Substitutions in a minibinder against AP-4-A phosphorylase

The target is AP-4-A phosphorylase from Alphaproteobacteria.

Target sequence: MTCIFCAISSGEAPAYILCRNQYALAFLSLEGHPLIVPRCHLSGLNDLDDQTAAALFQMATKVSRALRATIGCEGINLILSDGVAAGQDVFHVHLNVKPRWNGDDVILRWDTSTAPEITRAELASALKKQLSTL

Starting binder, 81 residues: SQRELYYKIMRAIFDFMKENGADVTLEEVAEYVKKKLGMSDEEIEDYKEVIKYYYLQFKQDLKKGKFSEKAFKELIANANQ

Predicted structure:
């Protein structure tokens, strides 16, 4: 299956390209906010090496500054959806740079009713153990 | 070339939606693209993500009143920079 973000990154499929470098590309989403993608086809967070992960975030800070200067937004959300459960529908990592204004119609909501039943101390201990194996 | 194929796909989607409006389904658009470009079932499945991407783009443009030949040509011109 042909990946649309690979096709955009290679210059084969049209998009409004904002900037690019060796590791990352920024272009406008369908809704008109910037998207930042790795140049390589990397499906999720578990596929990002440190170099690429750093490049995505560095580009996000530059794009954020340009966005504020251009349209005067009062805030920025960086949103990356990894996996179907998070709403990922293109399996090539993409970082949304979403401009925000006081009173805008953007709603971010967390449902805490499904939080883990273990205590924060137990969760922290378990997570630390897993991180030590990386 | 792959650029030419993407242009033909985009043009087919654009033309179909210009004629039929925003309420067409992805399945209807994909069937039109298949027939217009003479694609096999395997080929249309291979380009499904590309077709969906531009379908959603044009659908949004239609709903926002930003759908035009000028806008289409500007997008193509930007891609060639």
């Amino acid at each position: 299956m042909t990946c649309i973000f690979c096709a955009i990154s290679s210059g084969e499929a049209p998009a409004y390209i904002l900037c690019r470098n060796q590791y990352a590309l920024a272009f406008l989403s369908l809704e008109g906010h910037p998207l930042i993608v790795p140049r390589c086809h990397l499906s999720g967070l578990n596929d990002l090496d440190d170099q690429t992960a750093a490049a995505l975030f560095q580009m996000a800070t530059k794009v954020s500054r340009a966005l504020r200067a251009t349209i005067g937004c009062e805030g920025i959300n960086l949103i990356l959806s990894d996996g179907v459960a998070a709403g990922q529908d293109v399996f090539h990592v993409h970082l949304n740079v979403k401009p925000r204004w006081n009173g805008d119609d953007v709603i971010l909501r967390w449902d805490t009713s499904t939080a883990p039943e273990i205590t924060r101390a137990e969760l922290a201990s378990a997570l630390k153990k897993q991180l030590s194996t990386l | 070339s792959q650029r030419e194929l993407y242009y033909k796909i985009m043009r087919a989607i654009f033309d179909f939606m210009k004629e039929n409006g925003a309420d067409v389904t992805l399945e209807e658009v994909a069937e039109y693209v298949k027939k217009k470009l003479g694609m096999s079932d395997e080929e249309i499945e291979d380009y499904k993500e590309v077709i969906k991407y531009y379908y959603l783009q044009f659908k949004q443009d239609l709903k926002k009143g930003k759908f035009s030949e000028k806008a289409f040509k500007e997008l193509i011109a930007n891609a060639n920079q």

All structures and binding outcomes described here are computed, not measured.

Trial 1. Tyr53Leu and Ile76Leu alter the binder's third and fourth helices. Tyr53 lies against target Ile4, Ile8 and Leu30, and Ile76 against target Pro14. With both substitutions, predicted binding drops steeply. No reliable placement emerges. Leucine may be too short to span the ring's hydrophobic patch, though Ile76Leu could also contribute.

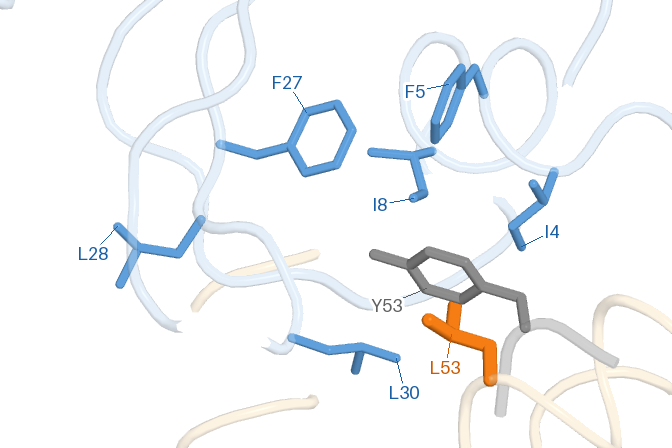
Tyr53Leu near target Ile4, Ile8 and Leu30, with the old side chain gray, the new one orange and target residues blue. In every panel, a dashed line is a polar contact in that particular model; the description keeps to bonds found in a majority of the models.

Trial 2. Tyr47Gly and Glu49Ile both fall in helix 3. Tyr47 touches target Thr2, while Glu49 rests against target Ile4 and hydrogen-bonds to its backbone. The pair's predicted affinity trails far behind that of the incumbent, the best design so far. The binding mode becomes uncertain. Glycine can weaken a helix and isoleucine's side chain cannot hydrogen-bond, so either could be responsible.

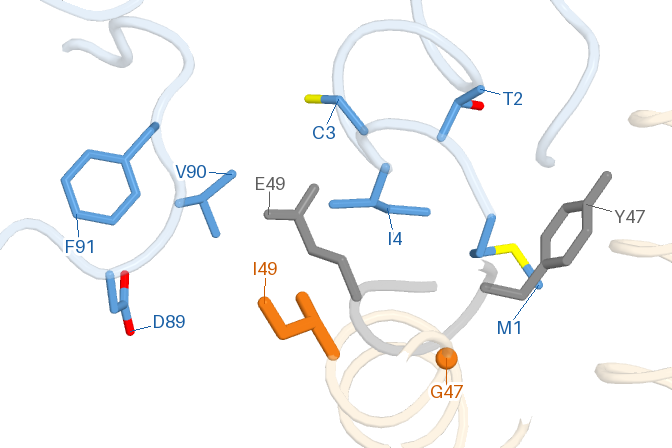
Glu49Ile and Tyr47Gly beside target Met1, Thr2, Cys3 and Ile4.

Trial 3. Arg3Gln replaces a helix 1 residue that contacts target Glu12 and hydrogen-bonds to the Gly11 backbone. Tyr54Ile replaces one that contacts target Ile4 and bonds to the Pro14 backbone. Together they are predicted to be severely detrimental. The complex cannot be modelled with confidence. Losing the tyrosine hydroxyl, or the positive charge beside Glu12, could explain this.

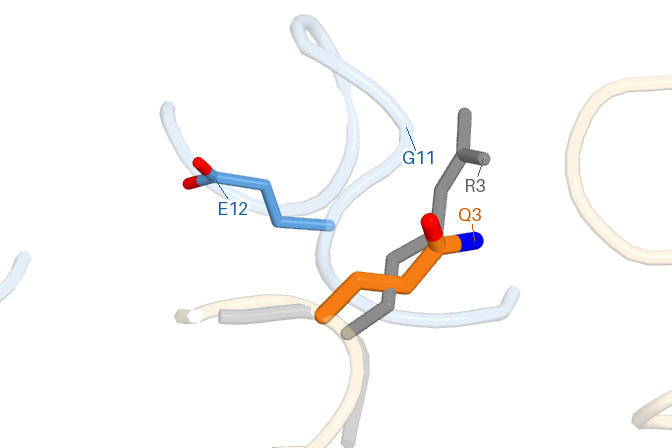
Arg3Gln beside target Gly11 and Glu12.

Trial 4. Tyr53Met changes the ring over target Ile4, Ile8 and Leu30, and Leu56Phe enlarges a residue that only grazes Leu30. The variant shows greatly reduced binding in the model. Again the binder finds no convincing position. Flexible methionine may be a poor substitute for a flat ring, and a phenylalanine one turn away evidently does not compensate.

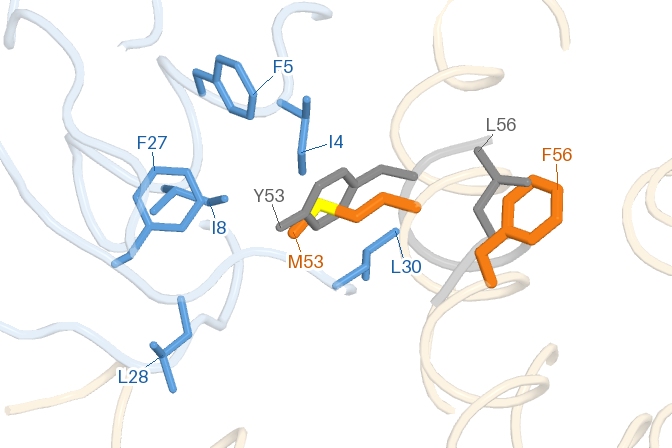
Tyr53Met and Leu56Phe near target Ile4, Ile8 and Leu30.

Trial 5. Glu49Gln neutralizes the side chain that bonds to the backbone of target Ile4. Predicted binding stays about where it was. Gln49 keeps that bond and the Ile4 contact and adds target Met1, while binder Val50 loses touch with target Thr2 and Ile4. The position seems to need a hydrogen-bonding group rather than a charge. The incumbent stays.

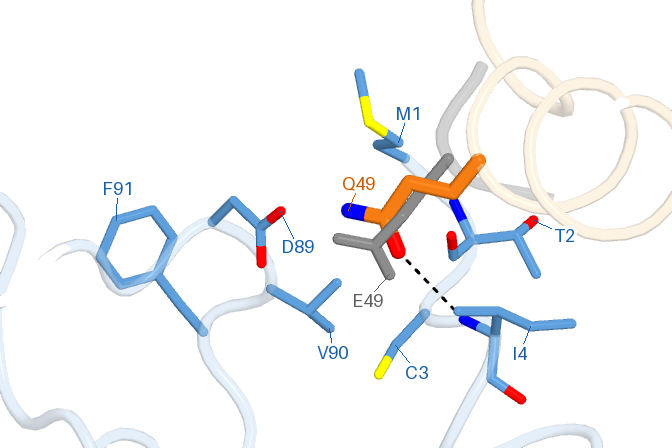
Glu49Gln beside target Met1, Thr2, Cys3 and Ile4.

Trial 6. Glu45Asp and Ala71Val change residues that brush target Met1 and Tyr16, respectively. The computed affinity roughly equals the incumbent's. Both new side chains remain peripheral, which probably explains the tolerance, although binder Tyr54 gains contact with target Pro14. Neither substitution is kept.

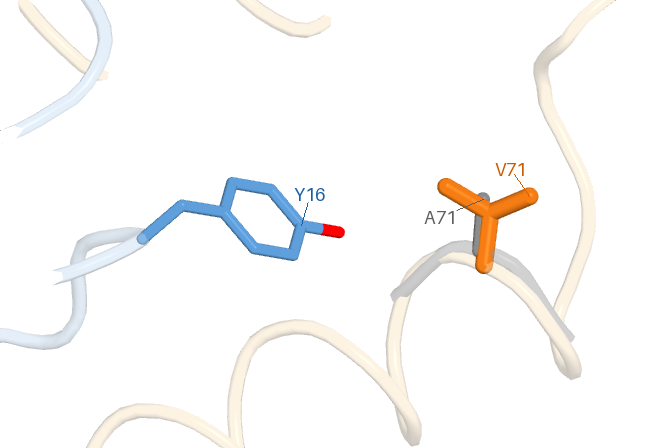
Ala71Val beside target Tyr16.

Trial 7. Glu49Gln, at target Ile4, returns with Asn78Ser and Ala79Ser in helix 4, where the old residues touch target Tyr16 and Pro14, respectively. The combination is predicted to be beneficial. Gln49 behaves as before, both serines preserve their predecessors' contacts, and Ser78 adds a hydrogen bond to the backbone of target Ala15. Since Glu49Gln alone is neutral, the serines probably matter, perhaps because small hydroxyl side chains fit close to this loop's backbone. All three substitutions enter the new incumbent.

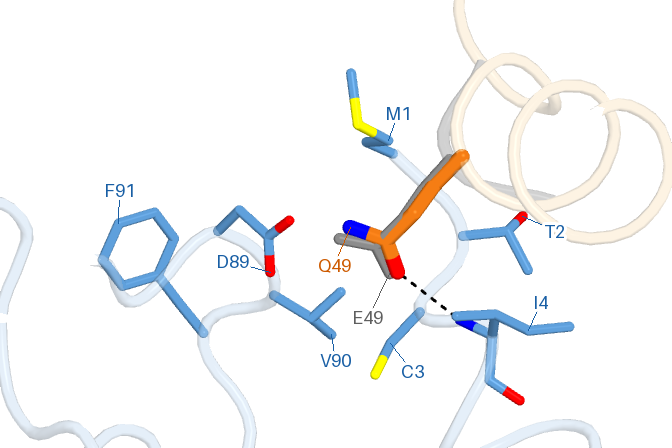
Glu49Gln with target Met1, Thr2, Cys3 and Ile4.

Trial 8. Gln60Asn shortens a helix 3 side chain that, in the incumbent, hydrogen-bonds to the backbone of target Leu30. The variant shows essentially unchanged predicted binding. Asn60 makes the same bond, so either amide apparently reaches. Gln60 stays.

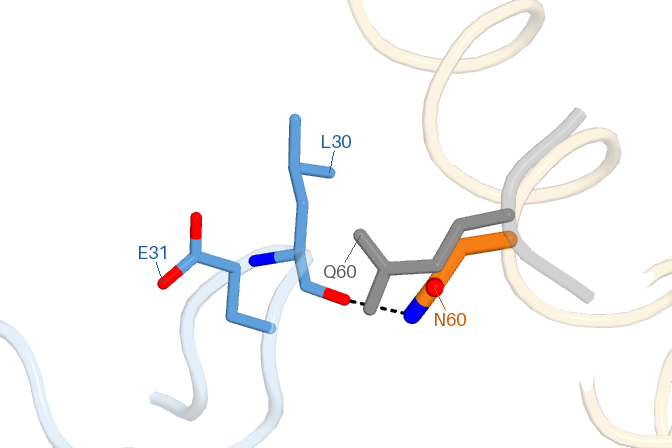
Gln60Asn beside target Leu30 and Glu31.

Trial 9. Glu45Tyr, Asp46Gln and Leu75Lys come together. Glu45 skims target Met1, Asp46 pairs backbone to backbone with target Thr2, and Leu75 lies along target Pro14, Ala15 and Tyr16. Predicted binding goes down. Those contacts survive, Tyr45 engages Met1 more fully, and binder Ala71 gains a backbone bond to Tyr16, but the Gln60 and Ser78 hydrogen bonds disappear. A charge may suit the largely nonpolar Pro14 to Tyr16 stretch poorly, though the three effects cannot be separated.

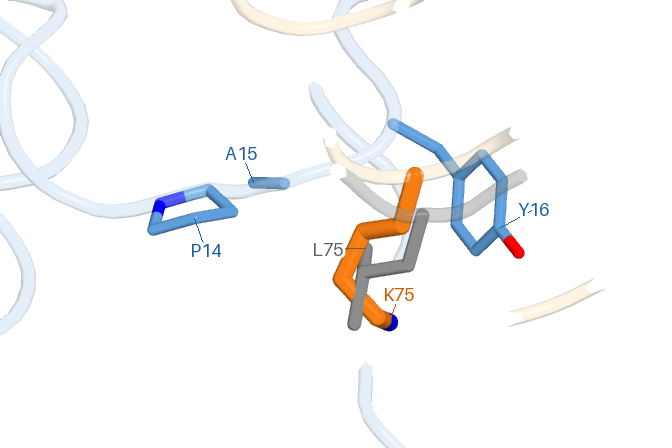
Leu75Lys beside target Pro14, Ala15 and Tyr16.

Trial 10. Tyr53Ile, on its own, replaces the ring covering target Ile4, Ile8 and Leu30. Its predicted affinity falls far short of the incumbent's. Ile53 reaches only Ile4, while binder Gln49 loses target Met1 and Gln60 loses its bond to Leu30. Together with the leucine and methionine variants, this suggests that hydrophobicity is not enough: the patch seems to need a ring's breadth and reach.

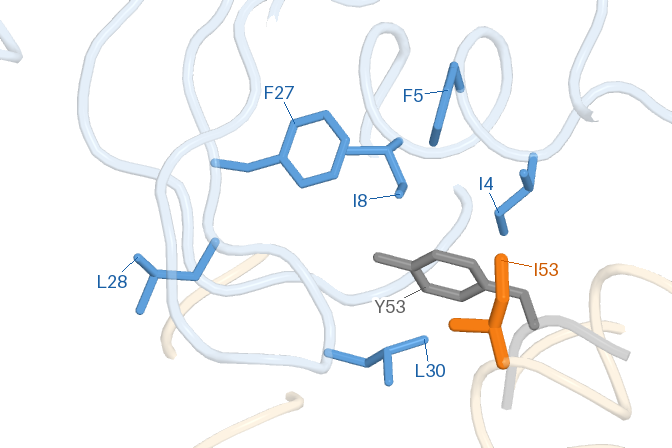
Tyr53Ile near target Ile4, Ile8 and Leu30.

Trial 11. Arg3Leu and Gln49Met put nonpolar side chains in place of ones bonded to the backbones of target Gly11 and Ile4, respectively. The pair is strongly detrimental to computed binding. Leu3 touches target Glu12, Met49 retains only target Met1, and both hydrogen bonds are gone. Binder Tyr6 also loses target Thr2, and Ser78 its bond to Ala15. Nonpolar contact apparently cannot make up for leaving backbone groups without partners.

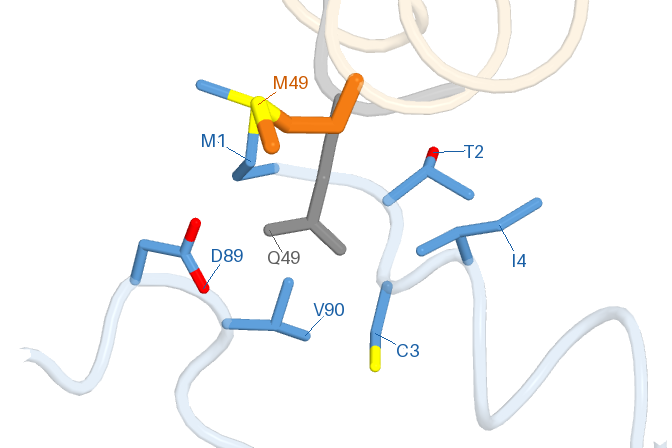
Gln49Met beside target Met1, Thr2, Cys3 and Ile4.

Trial 12. Tyr6Phe removes the hydroxyl from a helix 1 ring touching target Thr2, Ala7, Glu12 and Ala13, while Ser68Thr alters a loop residue with no persistent target contact. The variant shows reduced binding in the prediction. Phe6 keeps the same neighbors and Thr68 stays clear of the target. Binder Gln60 loses its bond to Leu30, but the contacts offer no clear explanation.

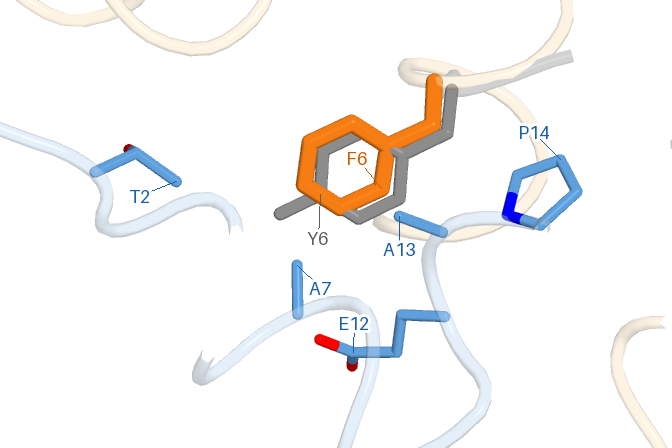
Tyr6Phe among target Thr2, Ala7, Glu12 and Ala13.

Trial 13. Gln57Leu changes a helix 3 residue lying against target Leu30. With this substitution, predicted binding goes up. Leu57 keeps the contact, and a nonpolar side chain presumably suits the target's leucine better than an amide does. The gain comes despite losing Gln60's hydrogen bond, so that bond appears dispensable. Leu57 joins the incumbent.

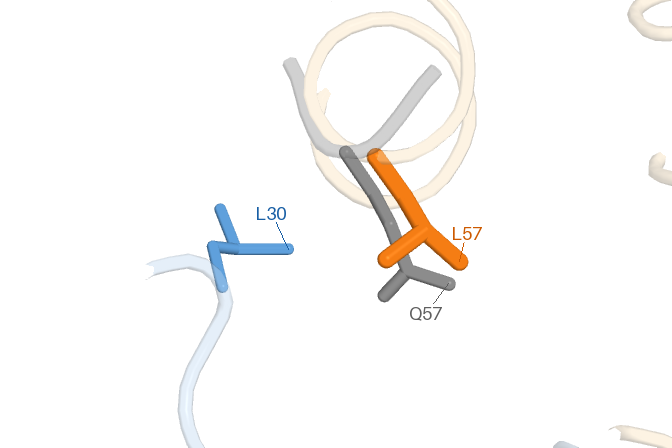
Gln57Leu beside target Leu30.

Trial 14. Arg3Ser, Gln49His and Tyr53Lys replace, in turn, the partner of the target's Gly11 backbone, the partner of its Ile4 backbone, and the ring over Ile4, Ile8 and Leu30. The expected affinity is far below the incumbent's. No trustworthy arrangement of the complex results. Lysine on the hydrophobic patch is a likely cause, given the other variants at 53, but all three may contribute.

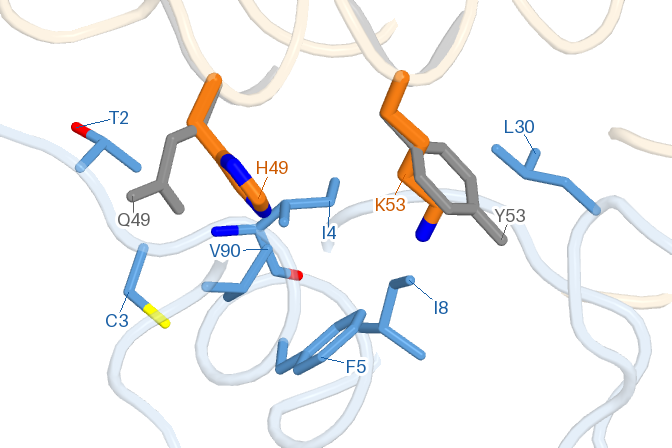
Tyr53Lys and Gln49His, laid onto the earlier design's pose, near target Thr2, Ile4, Ile8 and Leu30.

Trial 15. Arg3Gln, Tyr47Phe and Gln49Tyr alter the residues at target Gly11, at Thr2, and at Met1 and Ile4, respectively. The set is predicted to be highly detrimental. Gln3 still bonds to Gly11 and Phe47 still touches Thr2, but Tyr49 holds only Met1. New contacts from binder Tyr7, Lys48 and Val50, to target Pro14, Met1 and Ile4 respectively, do not compensate. The missing bond to the Ile4 backbone is the leading suspect, as with Met49.

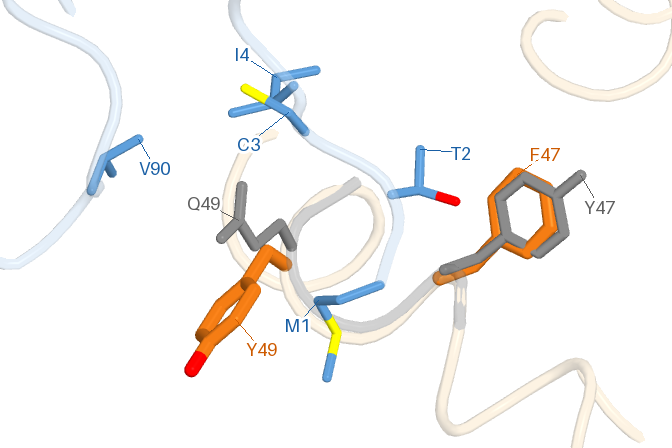
Gln49Tyr and Tyr47Phe beside target Met1, Thr2 and Ile4.

Trial 16. Gln49Met comes with Leu56Ile and Leu75Gly. Gln49 engages target Met1 and Ile4, Leu56 now rests against target Leu30, and Leu75 covers target Pro14 through Tyr16. The variant shows a large loss of predicted binding. Its placement on the target is unresolved. Methionine cannot reproduce glutamine's hydrogen bond and glycine strips away the leucine's surface, so several losses probably add up.

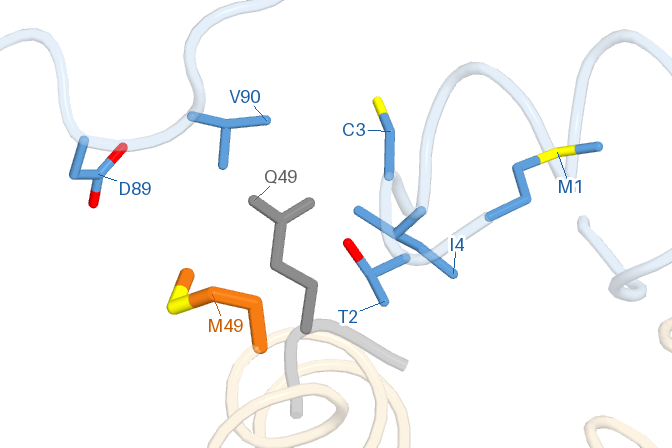
Gln49Met near target Met1, Thr2, Cys3 and Ile4.

Trial 17. Tyr54Ser shrinks the helix 3 residue that hydrogen-bonds to the backbone of target Pro14. With this alone, predicted binding falls sharply. The model yields no dependable complex. Serine has a hydroxyl but probably cannot deliver it that far, and the ring may also support the binder's own fold. Both ideas fit the Tyr54Ile result in trial 3.

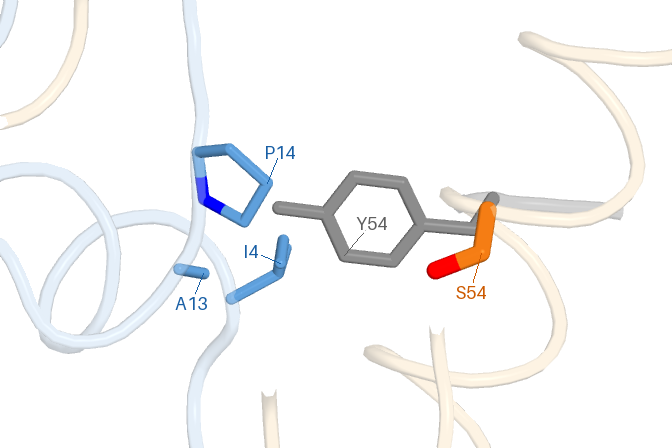
Tyr54Ser near target Ile4, Ala13 and Pro14.

Trial 18. Gln2Lys changes a helix 1 residue that now just brushes target Glu12, and Asp61Met a helix 3 residue with no lasting target contact. The pair's predicted affinity exceeds the incumbent's. Lys2 remains marginal at Glu12, and Met61 lightly touches target Tyr16. Binder Arg3 gains contact with Glu12, Asp46 meets target Met1, and Gln60 recovers its bond to Leu30. Positive charge near Glu12 and a nonpolar group near Tyr16 could each help, but neither is tested alone. Both are kept.

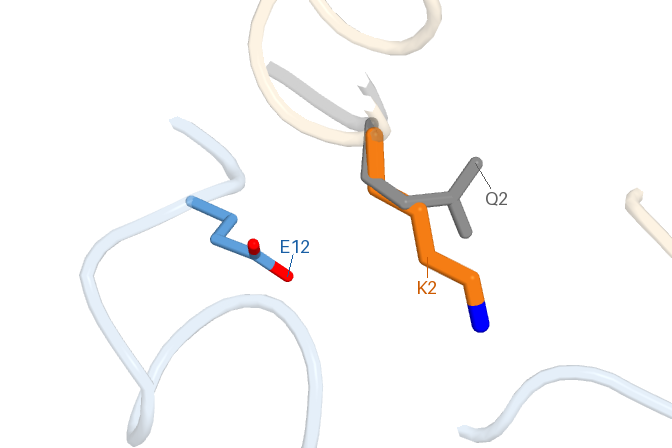
Gln2Lys beside target Glu12.

The trial 18 design is the best overall, with a confidently modelled interface and predicted binding far above that of the start. It carries Gln2Lys, Glu49Gln, Gln57Leu, Asp61Met, Asn78Ser and Ala79Ser.

Final sequence: SKRELYYKIMRAIFDFMKENGADVTLEEVAEYVKKKLGMSDEEIEDYKQVIKYYYLLFKQMLKKGKFSEKAFKELIASSNQ

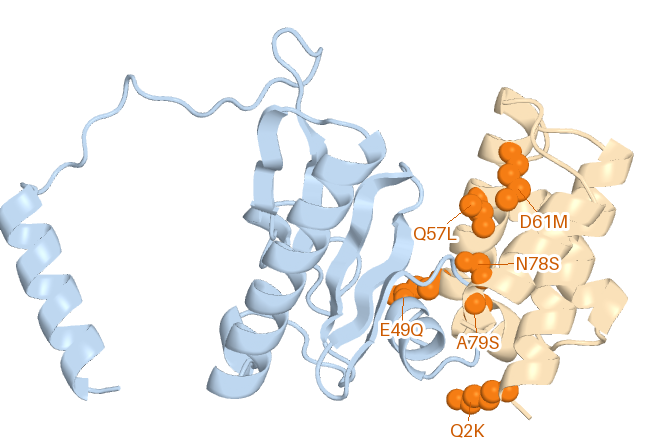
The final complex, with the target pale blue, the binder pale orange and side chains that differ from the start as orange spheres.

The predictions favor a binder that covers the target's hydrophobic side chains while hydrogen-bonding to its exposed backbone. Helix 3 carries the best-supported requirements: Tyr53 across target Ile4, Ile8 and Leu30, Tyr54 reaching the Pro14 backbone, and leucine at 57 against Leu30, alongside Leu56. Position 49 appears to need glutamine or glutamate for the Ile4 backbone, whereas either amide serves at 60.

With less direct evidence, the predictions favor Leu75 along target Pro14 to Tyr16 and serines at 78 and 79; in the final model it is Ser79 that bonds to Ala15. They also support keeping Arg3 at target Gly11 and Glu12, Tyr6 near Ala7 and Ala13, and Asp46 and Tyr47 at Thr2, with Lys2 and Met61 at the edges. They disfavor smaller or nonaromatic residues at 53 and 54, and combinations that put nonpolar or ring-bearing side chains at 49 or lysine or glycine at 75.